# Building a binder against the Asn33 helix of a plant GATA-type domain

An asparagine sits on a helix of this target, a polar side chain with an alanine and a valine for near neighbors. Around it lie several arginines, a lysine and two flanking loops. A binder here has to satisfy polar, greasy and positively charged surface at once.

The target is a GATA-type domain-containing protein from Mesangiospermae, a family best known for zinc-bound domains that recognize DNA. The binder is a 76-residue minibinder with three helices. Everything below, structures and outcomes alike, is computed rather than measured, so real binding could turn out differently.

Target sequence: MMTTTIGRKCQHCGADKTPQWRAGPYGPKTLCNACGVRYKSGRLVPEYRPACSPTFSSELHSNSHRKILEMRRVKQGMGMVVKHSLESG

Starting binder sequence: SEFEKQKKQFKKDTKDTIKQHLAEQAKQGSPLGFSKKLLEKIGKDFLDAFEAQAKQTGNPKQARKDNLKQFKDVIQ

Co-folded model of the target and the binder:
């Protein structure tokens, strides 16, 4: 049976149910299946969340690799714009 | 057996999904997507997850549905 260990949550996305727990940067069985697969391929970043993740926020996260790269580009631009605006005061 | 039927179907579903995903990447002309080799490796990881869930729950049909959904999510 696919079950949770009481209190176990994916250390990346917070999921408490997964068909398989996988290794992550914090040790074995610390990531849900989806996040663990992304970690293994070098694609686990803060902006990634599985679409059904309990911690998913459309403003901060996406399950799409291409969209995540675009979000990171926008953040770099917004960071520069925001920094400039704050200084101009 | 039901397990073997669903395992065969899962392998077909993931193969079809990879073909569709690669076709969408080609339309976009983007090199930022997942390579065919990486998609196949991820597919094998989800086959392992399917087998584990099917064995543990005794419900290979639901295991196929759950893992295919997650596979499609992960390769976005």

The asparagine is Asn33, with Ala34, Val37, Arg38 and Lys40 on the same helix. In the starting model, binder helix 2 brings Ile42 and Phe46 to Val37 and pairs Asp45 with Lys40. Helix 3 brings Gln70 to Asn33 and Asp73 to the loops around Ala51 and Asn63.

## The end of binder helix 3

The first mutant, V74A + Q76N, is probably a much worse binder, so the starting design stays the working design. Val74 sits against target Ala34, and its backbone hydrogen-bonds to Arg38. Gln76 lies on Asn63 and Ser64. With both mutations the model finds no dependable placement. Both new side chains are shorter, which may leave this end loosely held, but the two effects can't be separated.

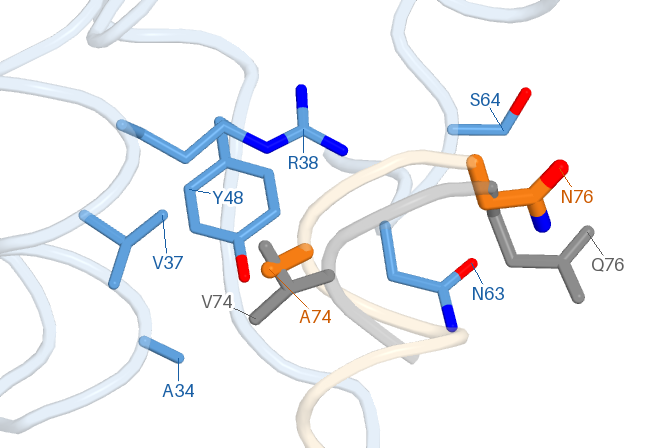
Close-up of V74A + Q76N, with the old side chains in gray, the new ones in orange and target residues, including Ala34, Arg38, Asn63 and Ser64, in blue. In every panel, a dashed line is a polar contact in that particular model; some don't hold up in repeat predictions, and the text doesn't count them.

If the working design undergoes A49V + V74I, its complex with the target is expected to form much less readily, and the pair is dropped. Ala49, on helix 2, rests on target Pro19, while Val74 is again the residue beside Ala34. Neither contact survives in a trustworthy pose. Both mutations add bulk, perhaps more than these spots accommodate, though either could be responsible.

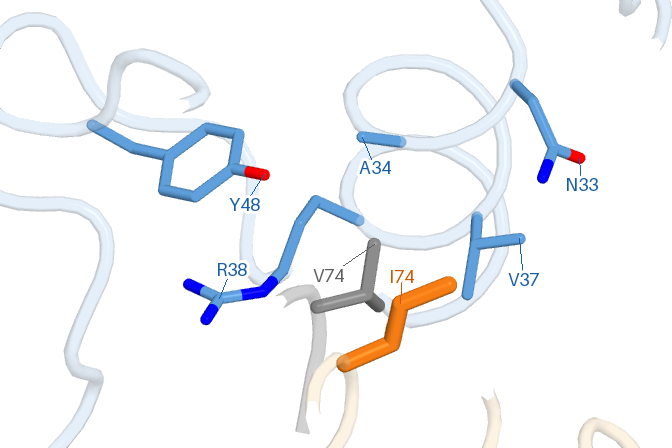
Close-up of V74I, with target residues Asn33, Ala34, Val37, Arg38 and Tyr48.

The predicted outcome of D73Y is a large loss of binding to the target, and the working design is unchanged. Asp73 touches target Pro50, Ala51 and Asn63, and its side chain hydrogen-bonds to Asn63 and to the backbone of Ala51. With tyrosine, the interface is no longer modelled with confidence. The aromatic ring is far larger than aspartate and carries no charge, so it probably can't stand in for it.

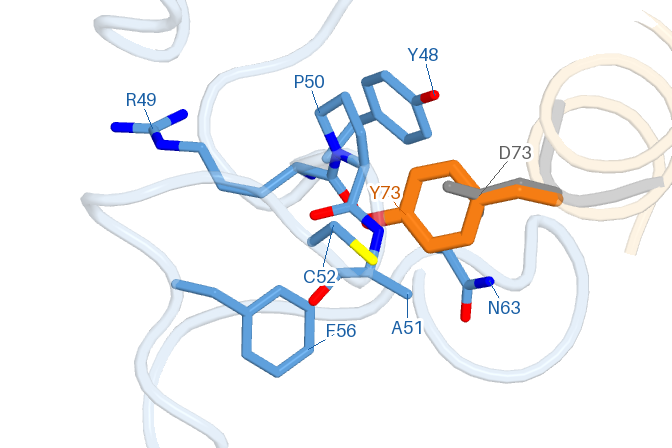
Close-up of D73Y, laid onto the earlier design's pose, with target residues including Tyr48, Pro50, Ala51 and Asn63.

The mutant T57M + D73Q is probably a much worse binder too, and is not kept. Thr57, on helix 2, contacts target Met1 and Met2; Asp73 has the loop contacts just described. No reliable pose remains. Glutamine can hydrogen-bond but is longer than aspartate and uncharged, a plausible handicap, although T57M may share the blame.

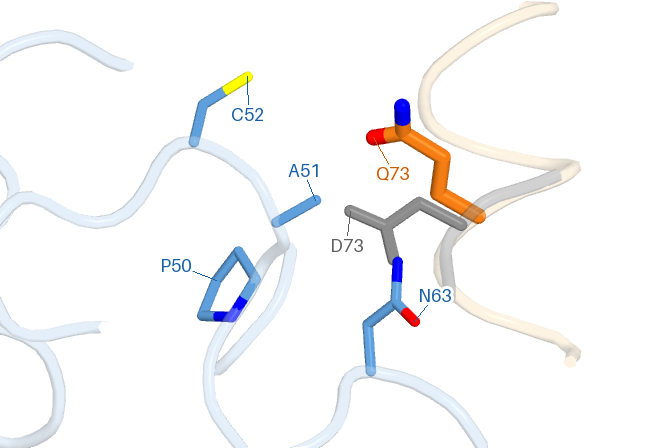
Close-up of D73Q, with target residues Pro50, Ala51, Cys52 and Asn63.

## Phe46 and the contacts around Asn33

If the working design undergoes F46P, its complex with the target is expected to form much less readily, so Phe46 stays. This residue is in the middle of helix 2, its ring against target Asn33 and Val37. With proline the predicted arrangement falls apart. Proline tends to break helices, so the damage probably reaches beyond the lost aromatic ring.

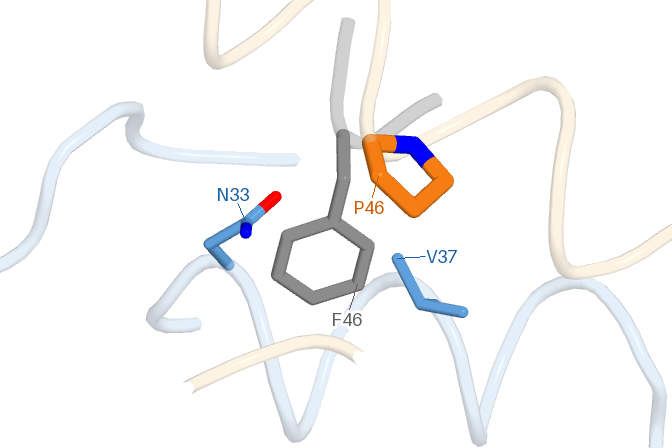
Close-up of F46P, with target residues Asn33 and Val37.

The predicted outcome of D73E is a large loss of binding to the target, and Asp73 is retained. Glutamate keeps the negative charge that tyrosine and glutamine lack, yet the contacts with Pro50, Ala51 and Asn63 again have no dependable model. Since the charge is the same, the extra length is the likelier problem.

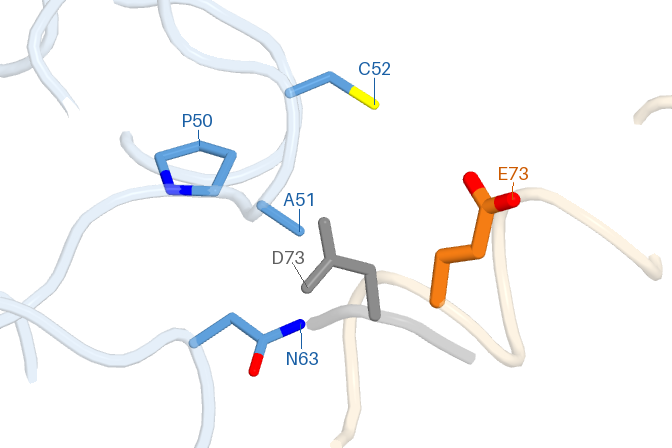
Close-up of D73E, with target residues Pro50, Ala51, Cys52 and Asn63.

The mutant Q70D is probably a better binder, and it becomes the working design. Gln70, on helix 3, touches target Pro19 and hydrogen-bonds to Asn33. Asp70 gives up Pro19 but keeps the Asn33 bond. Nearby, binder Asn67 now bonds to Asn33 as well, Asp73 reaches Tyr48, and Val74 packs against Arg38. In exchange, Leu38 leaves Ser41 and Gln76 loses its backbone bond to His65. The shorter, charged side chain seems to suit this polar spot.

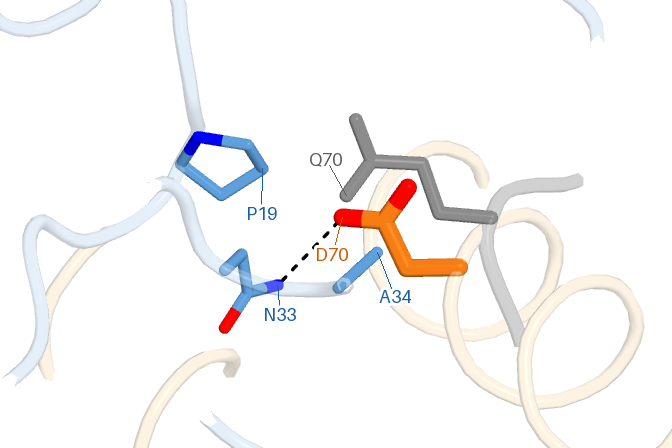
Close-up of Q70D, with target residues Pro19, Asn33 and Ala34.

If the working design undergoes F46M + Q76I, its complex with the target is expected to form much less readily, and both residues revert. Phe46 covers Asn33 and Val37; Gln76 sits by Asn63 and Ser64. The mutant has no confident placement. Isoleucine offers nothing polar to Asn63 and Ser64, which may hurt, but the pair doesn't show how much each mutation costs.

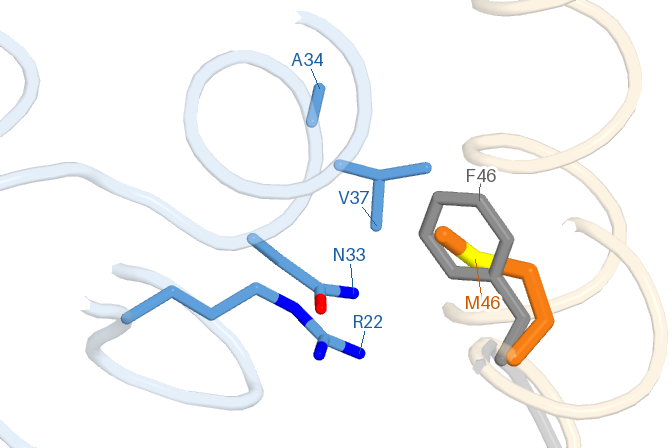
Close-up of F46M, laid onto the earlier design's pose, with target residues Arg22, Asn33, Ala34 and Val37.

## Helix 2 beside Gln20

The predicted outcome of A49S is a gain in binding to the target, and Ser49 joins Asp70 in the working design. Ala49 now lies against target Gln20, and serine occupies the same place with the same listed contact. The contacts alone don't account for the gain. A small polar side chain next to a polar glutamine is at least a sensible match.

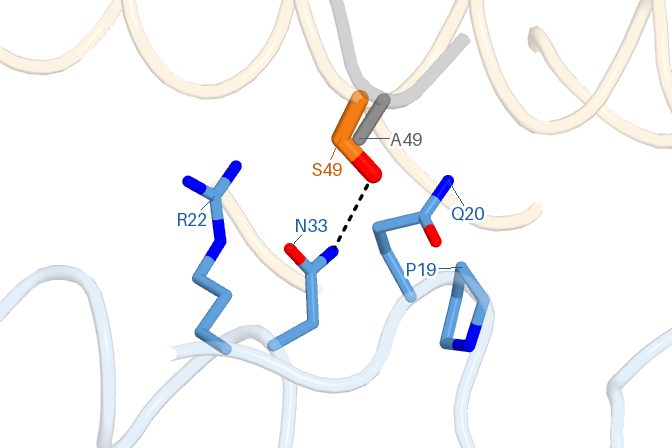
Close-up of A49S, with target residues Pro19, Gln20, Arg22 and Asn33.

The mutant A52H is probably a worse binder, and Ala52 stays. One turn along helix 2 from Ser49, Ala52 makes no lasting contact with the target. Histidine does make one, with Gln20, yet the prediction still drops. The contacts don't say why; the bulkier ring may cost more than its new contact returns.

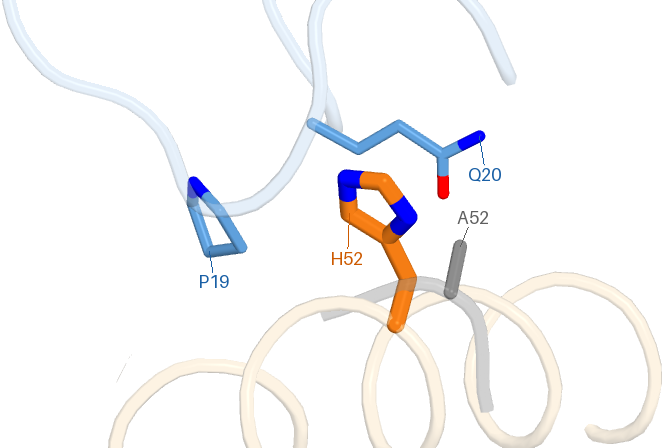
Close-up of A52H, with target residues Pro19 and Gln20.

## From Val37 to the Asn63 loop

If the working design undergoes F46Q + K69Y, its complex with the target is expected to form much less readily, and neither mutation is kept. Phe46 still covers Asn33 and Val37, while Lys69, on helix 3, only grazes target Cys52. The pose is lost. Polar glutamine is a poor substitute for phenylalanine against Val37, a likely contributor, but K69Y can't be cleared.

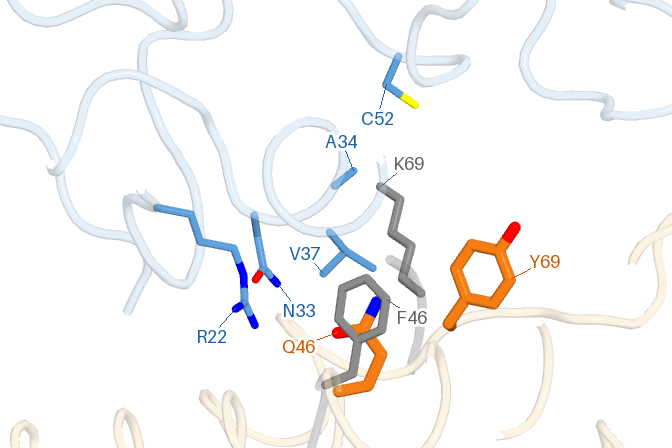
Close-up of F46Q + K69Y, laid onto the earlier design's pose, with target residues including Asn33, Val37 and Cys52.

The predicted outcome of D73E, now tried with Asp70 and Ser49 in place, is once more a large loss of binding to the target. Asp73 remains. This time the pose holds, and Glu73 reproduces the listed contacts of Asp73: Pro50, Asn63 and the backbone of Ala51. The contacts therefore don't explain the drop, though the longer side chain is still a reasonable suspect.

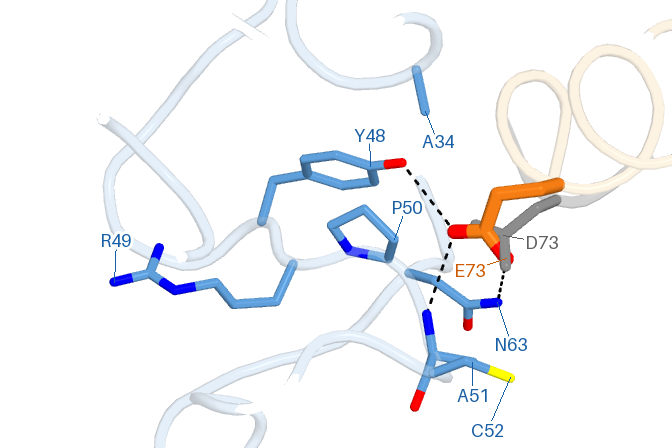
Close-up of D73E, with target residues including Tyr48, Pro50, Ala51 and Asn63.

The mutant I42T + V74R is probably a much worse binder, and the working design stands. Ile42, on helix 2, packs against target Val37; Val74 sits on Ala34 and Arg38, with its backbone bonded to Arg38. Neither set of contacts can be modelled reliably afterward. Arginine at position 74 brings positive charge toward Arg38, which likely repels it, but I42T may matter as well.

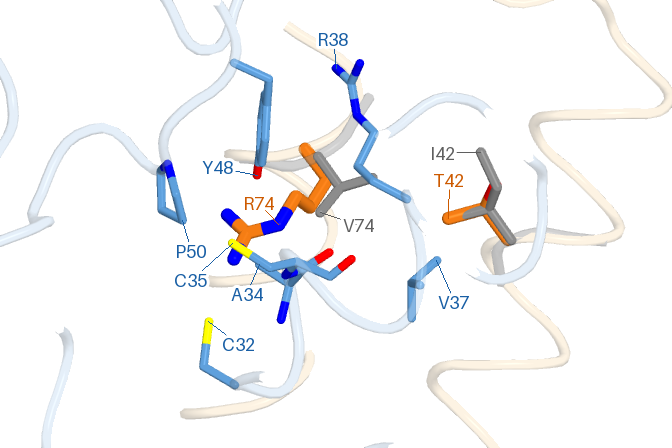
Close-up of I42T + V74R, laid onto the earlier design's pose, with target residues including Ala34, Val37 and Arg38.

## The two ends of helix 2 and the Phe34 loop

If the working design undergoes L38A + Q53H, its complex with the target is expected to form less readily, so both residues are restored. Leu38 packs on target Arg43, and alanine is too small to keep more than a trace of that contact. Gln53 touches Pro19 and hydrogen-bonds to the backbone of Met1; His53 keeps only Pro19. Binder Thr57 and Asp66 also let go of Met1 and Met2, while Gln28 gains a bond to Arg66. The loss fits the thinner contacts, without being traceable to one mutation.

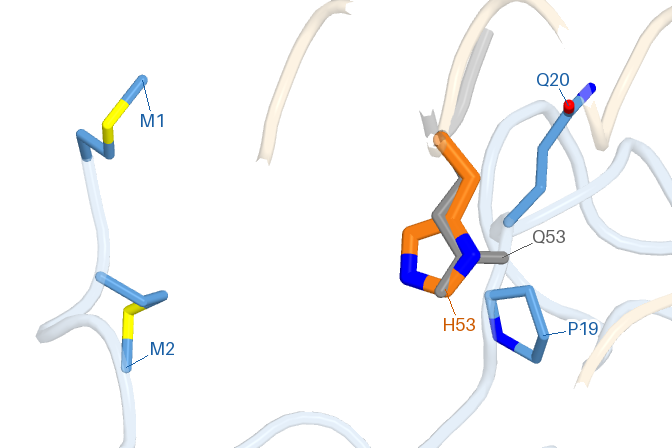
Close-up of Q53H, with target residues Met1, Met2, Pro19 and Gln20.

The predicted outcome of D48E is a large loss of binding to the target, and Asp48 is kept. This helix 2 residue has no steady partner on the target, and the mutation preserves its charge. Even so, the model loses confidence in the whole pose. Nothing in the contacts explains it.

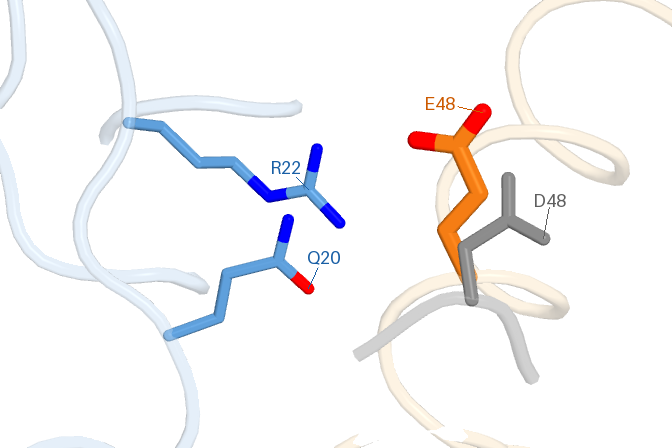
Close-up of D48E, with target residues Gln20 and Arg22.

The mutant F34L + K69R is probably a better binder, and both mutations enter the working design. Phe34, in the loop before helix 2, touches target Arg43 and His65; Leu34 keeps only Arg43. Residue 69 skims Cys52 either way. Elsewhere, Gln28 bonds to Arg66, Ser49 bonds to Arg22, and Val74 reaches Val37. Against that, Leu32 loses its backbone bond to His65, Leu38 leaves Arg43, and Asp45 leaves Val37. The new polar bonds to arginine may tip the balance, but credit can't be divided between the two mutations.

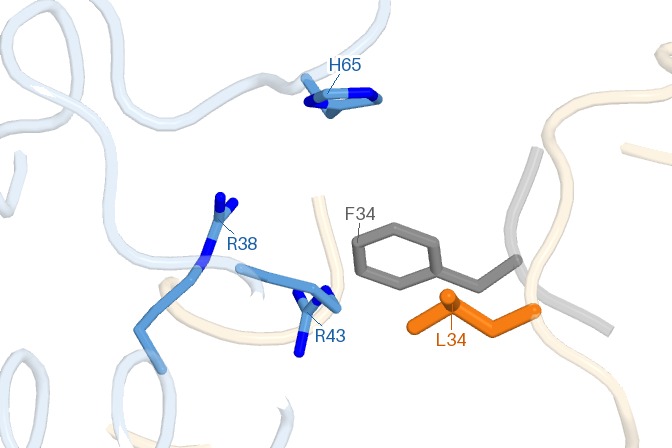
Close-up of F34L, with target residues Arg38, Arg43 and His65.

## Phe46 and the outer side of helix 2

If the working design undergoes F46M, its complex with the target is expected to form about as readily, and Phe46 is left in place. Met46 holds on to Val37 but not Asn33, and Ser49 loses its bond to Arg22. Methionine is also hydrophobic, which probably lets it serve against Val37. That makes Q76I a stronger suspect in the earlier failed pair, though the background has since changed.

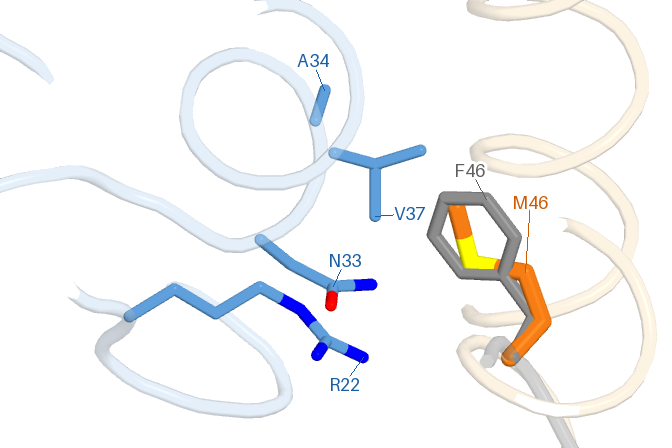
Close-up of F46M, with target residues Arg22, Asn33, Ala34 and Val37.

The predicted outcome of E40K + D48E is no real change in binding to the target, and the pair is not adopted. Residue 40 has no steady contact before or after, and residue 48 only skims Gln20 in both forms, which fits a neutral result. Why D48E alone looked so harmful earlier remains open, because both the background and the partner mutation differ.

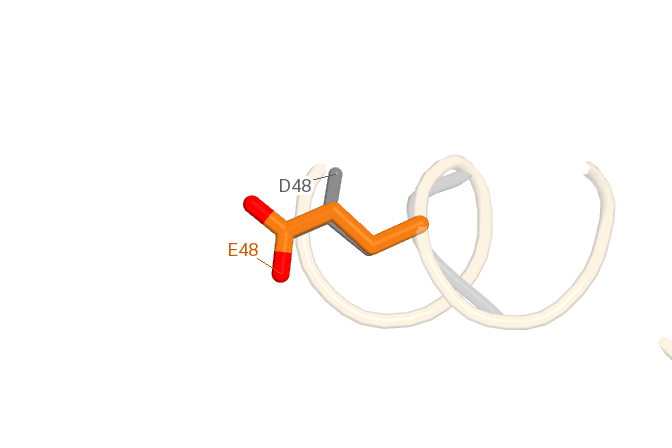
Close-up of D48E, where no target residue is close enough to be drawn.

## The assembled interface

The best design overall carries Q70D, A49S, F34L and K69R, and is predicted to bind far better than the starting design.

Final binder sequence: SEFEKQKKQFKKDTKDTIKQHLAEQAKQGSPLGLSKKLLEKIGKDFLDSFEAQAKQTGNPKQARKDNLRDFKDVIQ

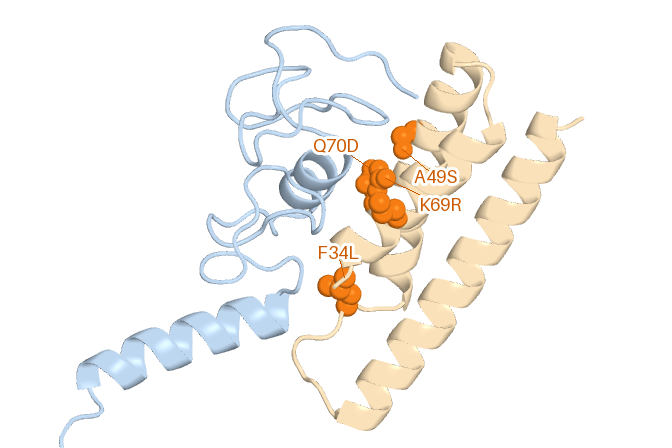
The whole final complex, with the target in pale blue, the binder in pale orange and the side chains that differ from the start shown as orange spheres.

## What this target wants from a binder

The predictions favor a short, acidic side chain at binder position 73, facing Pro50, Ala51 and Asn63. Aspartate does this; glutamate fails twice on its own, tyrosine fails alone, and glutamine fails alongside T57M. They also favor aspartate at position 70, where it bonds to Asn33 with Asn67 close by.

Against Val37, the modelled interface wants hydrophobic side chains. Position 46 accepts phenylalanine or methionine, but proline should be avoided and glutamine looks risky. Ile42 is best left alone, since its one replacement came with V74R. Val74 also seems well sized: alanine, isoleucine and arginine all accompany large predicted losses, though never as single mutations. Gln76 deserves the same cautious respect.

Beside Gln20 and Arg22, a small polar serine at position 49 is favored, while histidine at position 52 is not. Leu34 with Arg69 is a favorable pair near Arg43 and Cys52, its shares unresolved. Asp45, never varied, supplies a salt bridge to Lys40 worth preserving. Finally, a residue with little contact isn't automatically free to change, as Asp48 suggests, and a newly gained contact is no guarantee of a better predicted binder.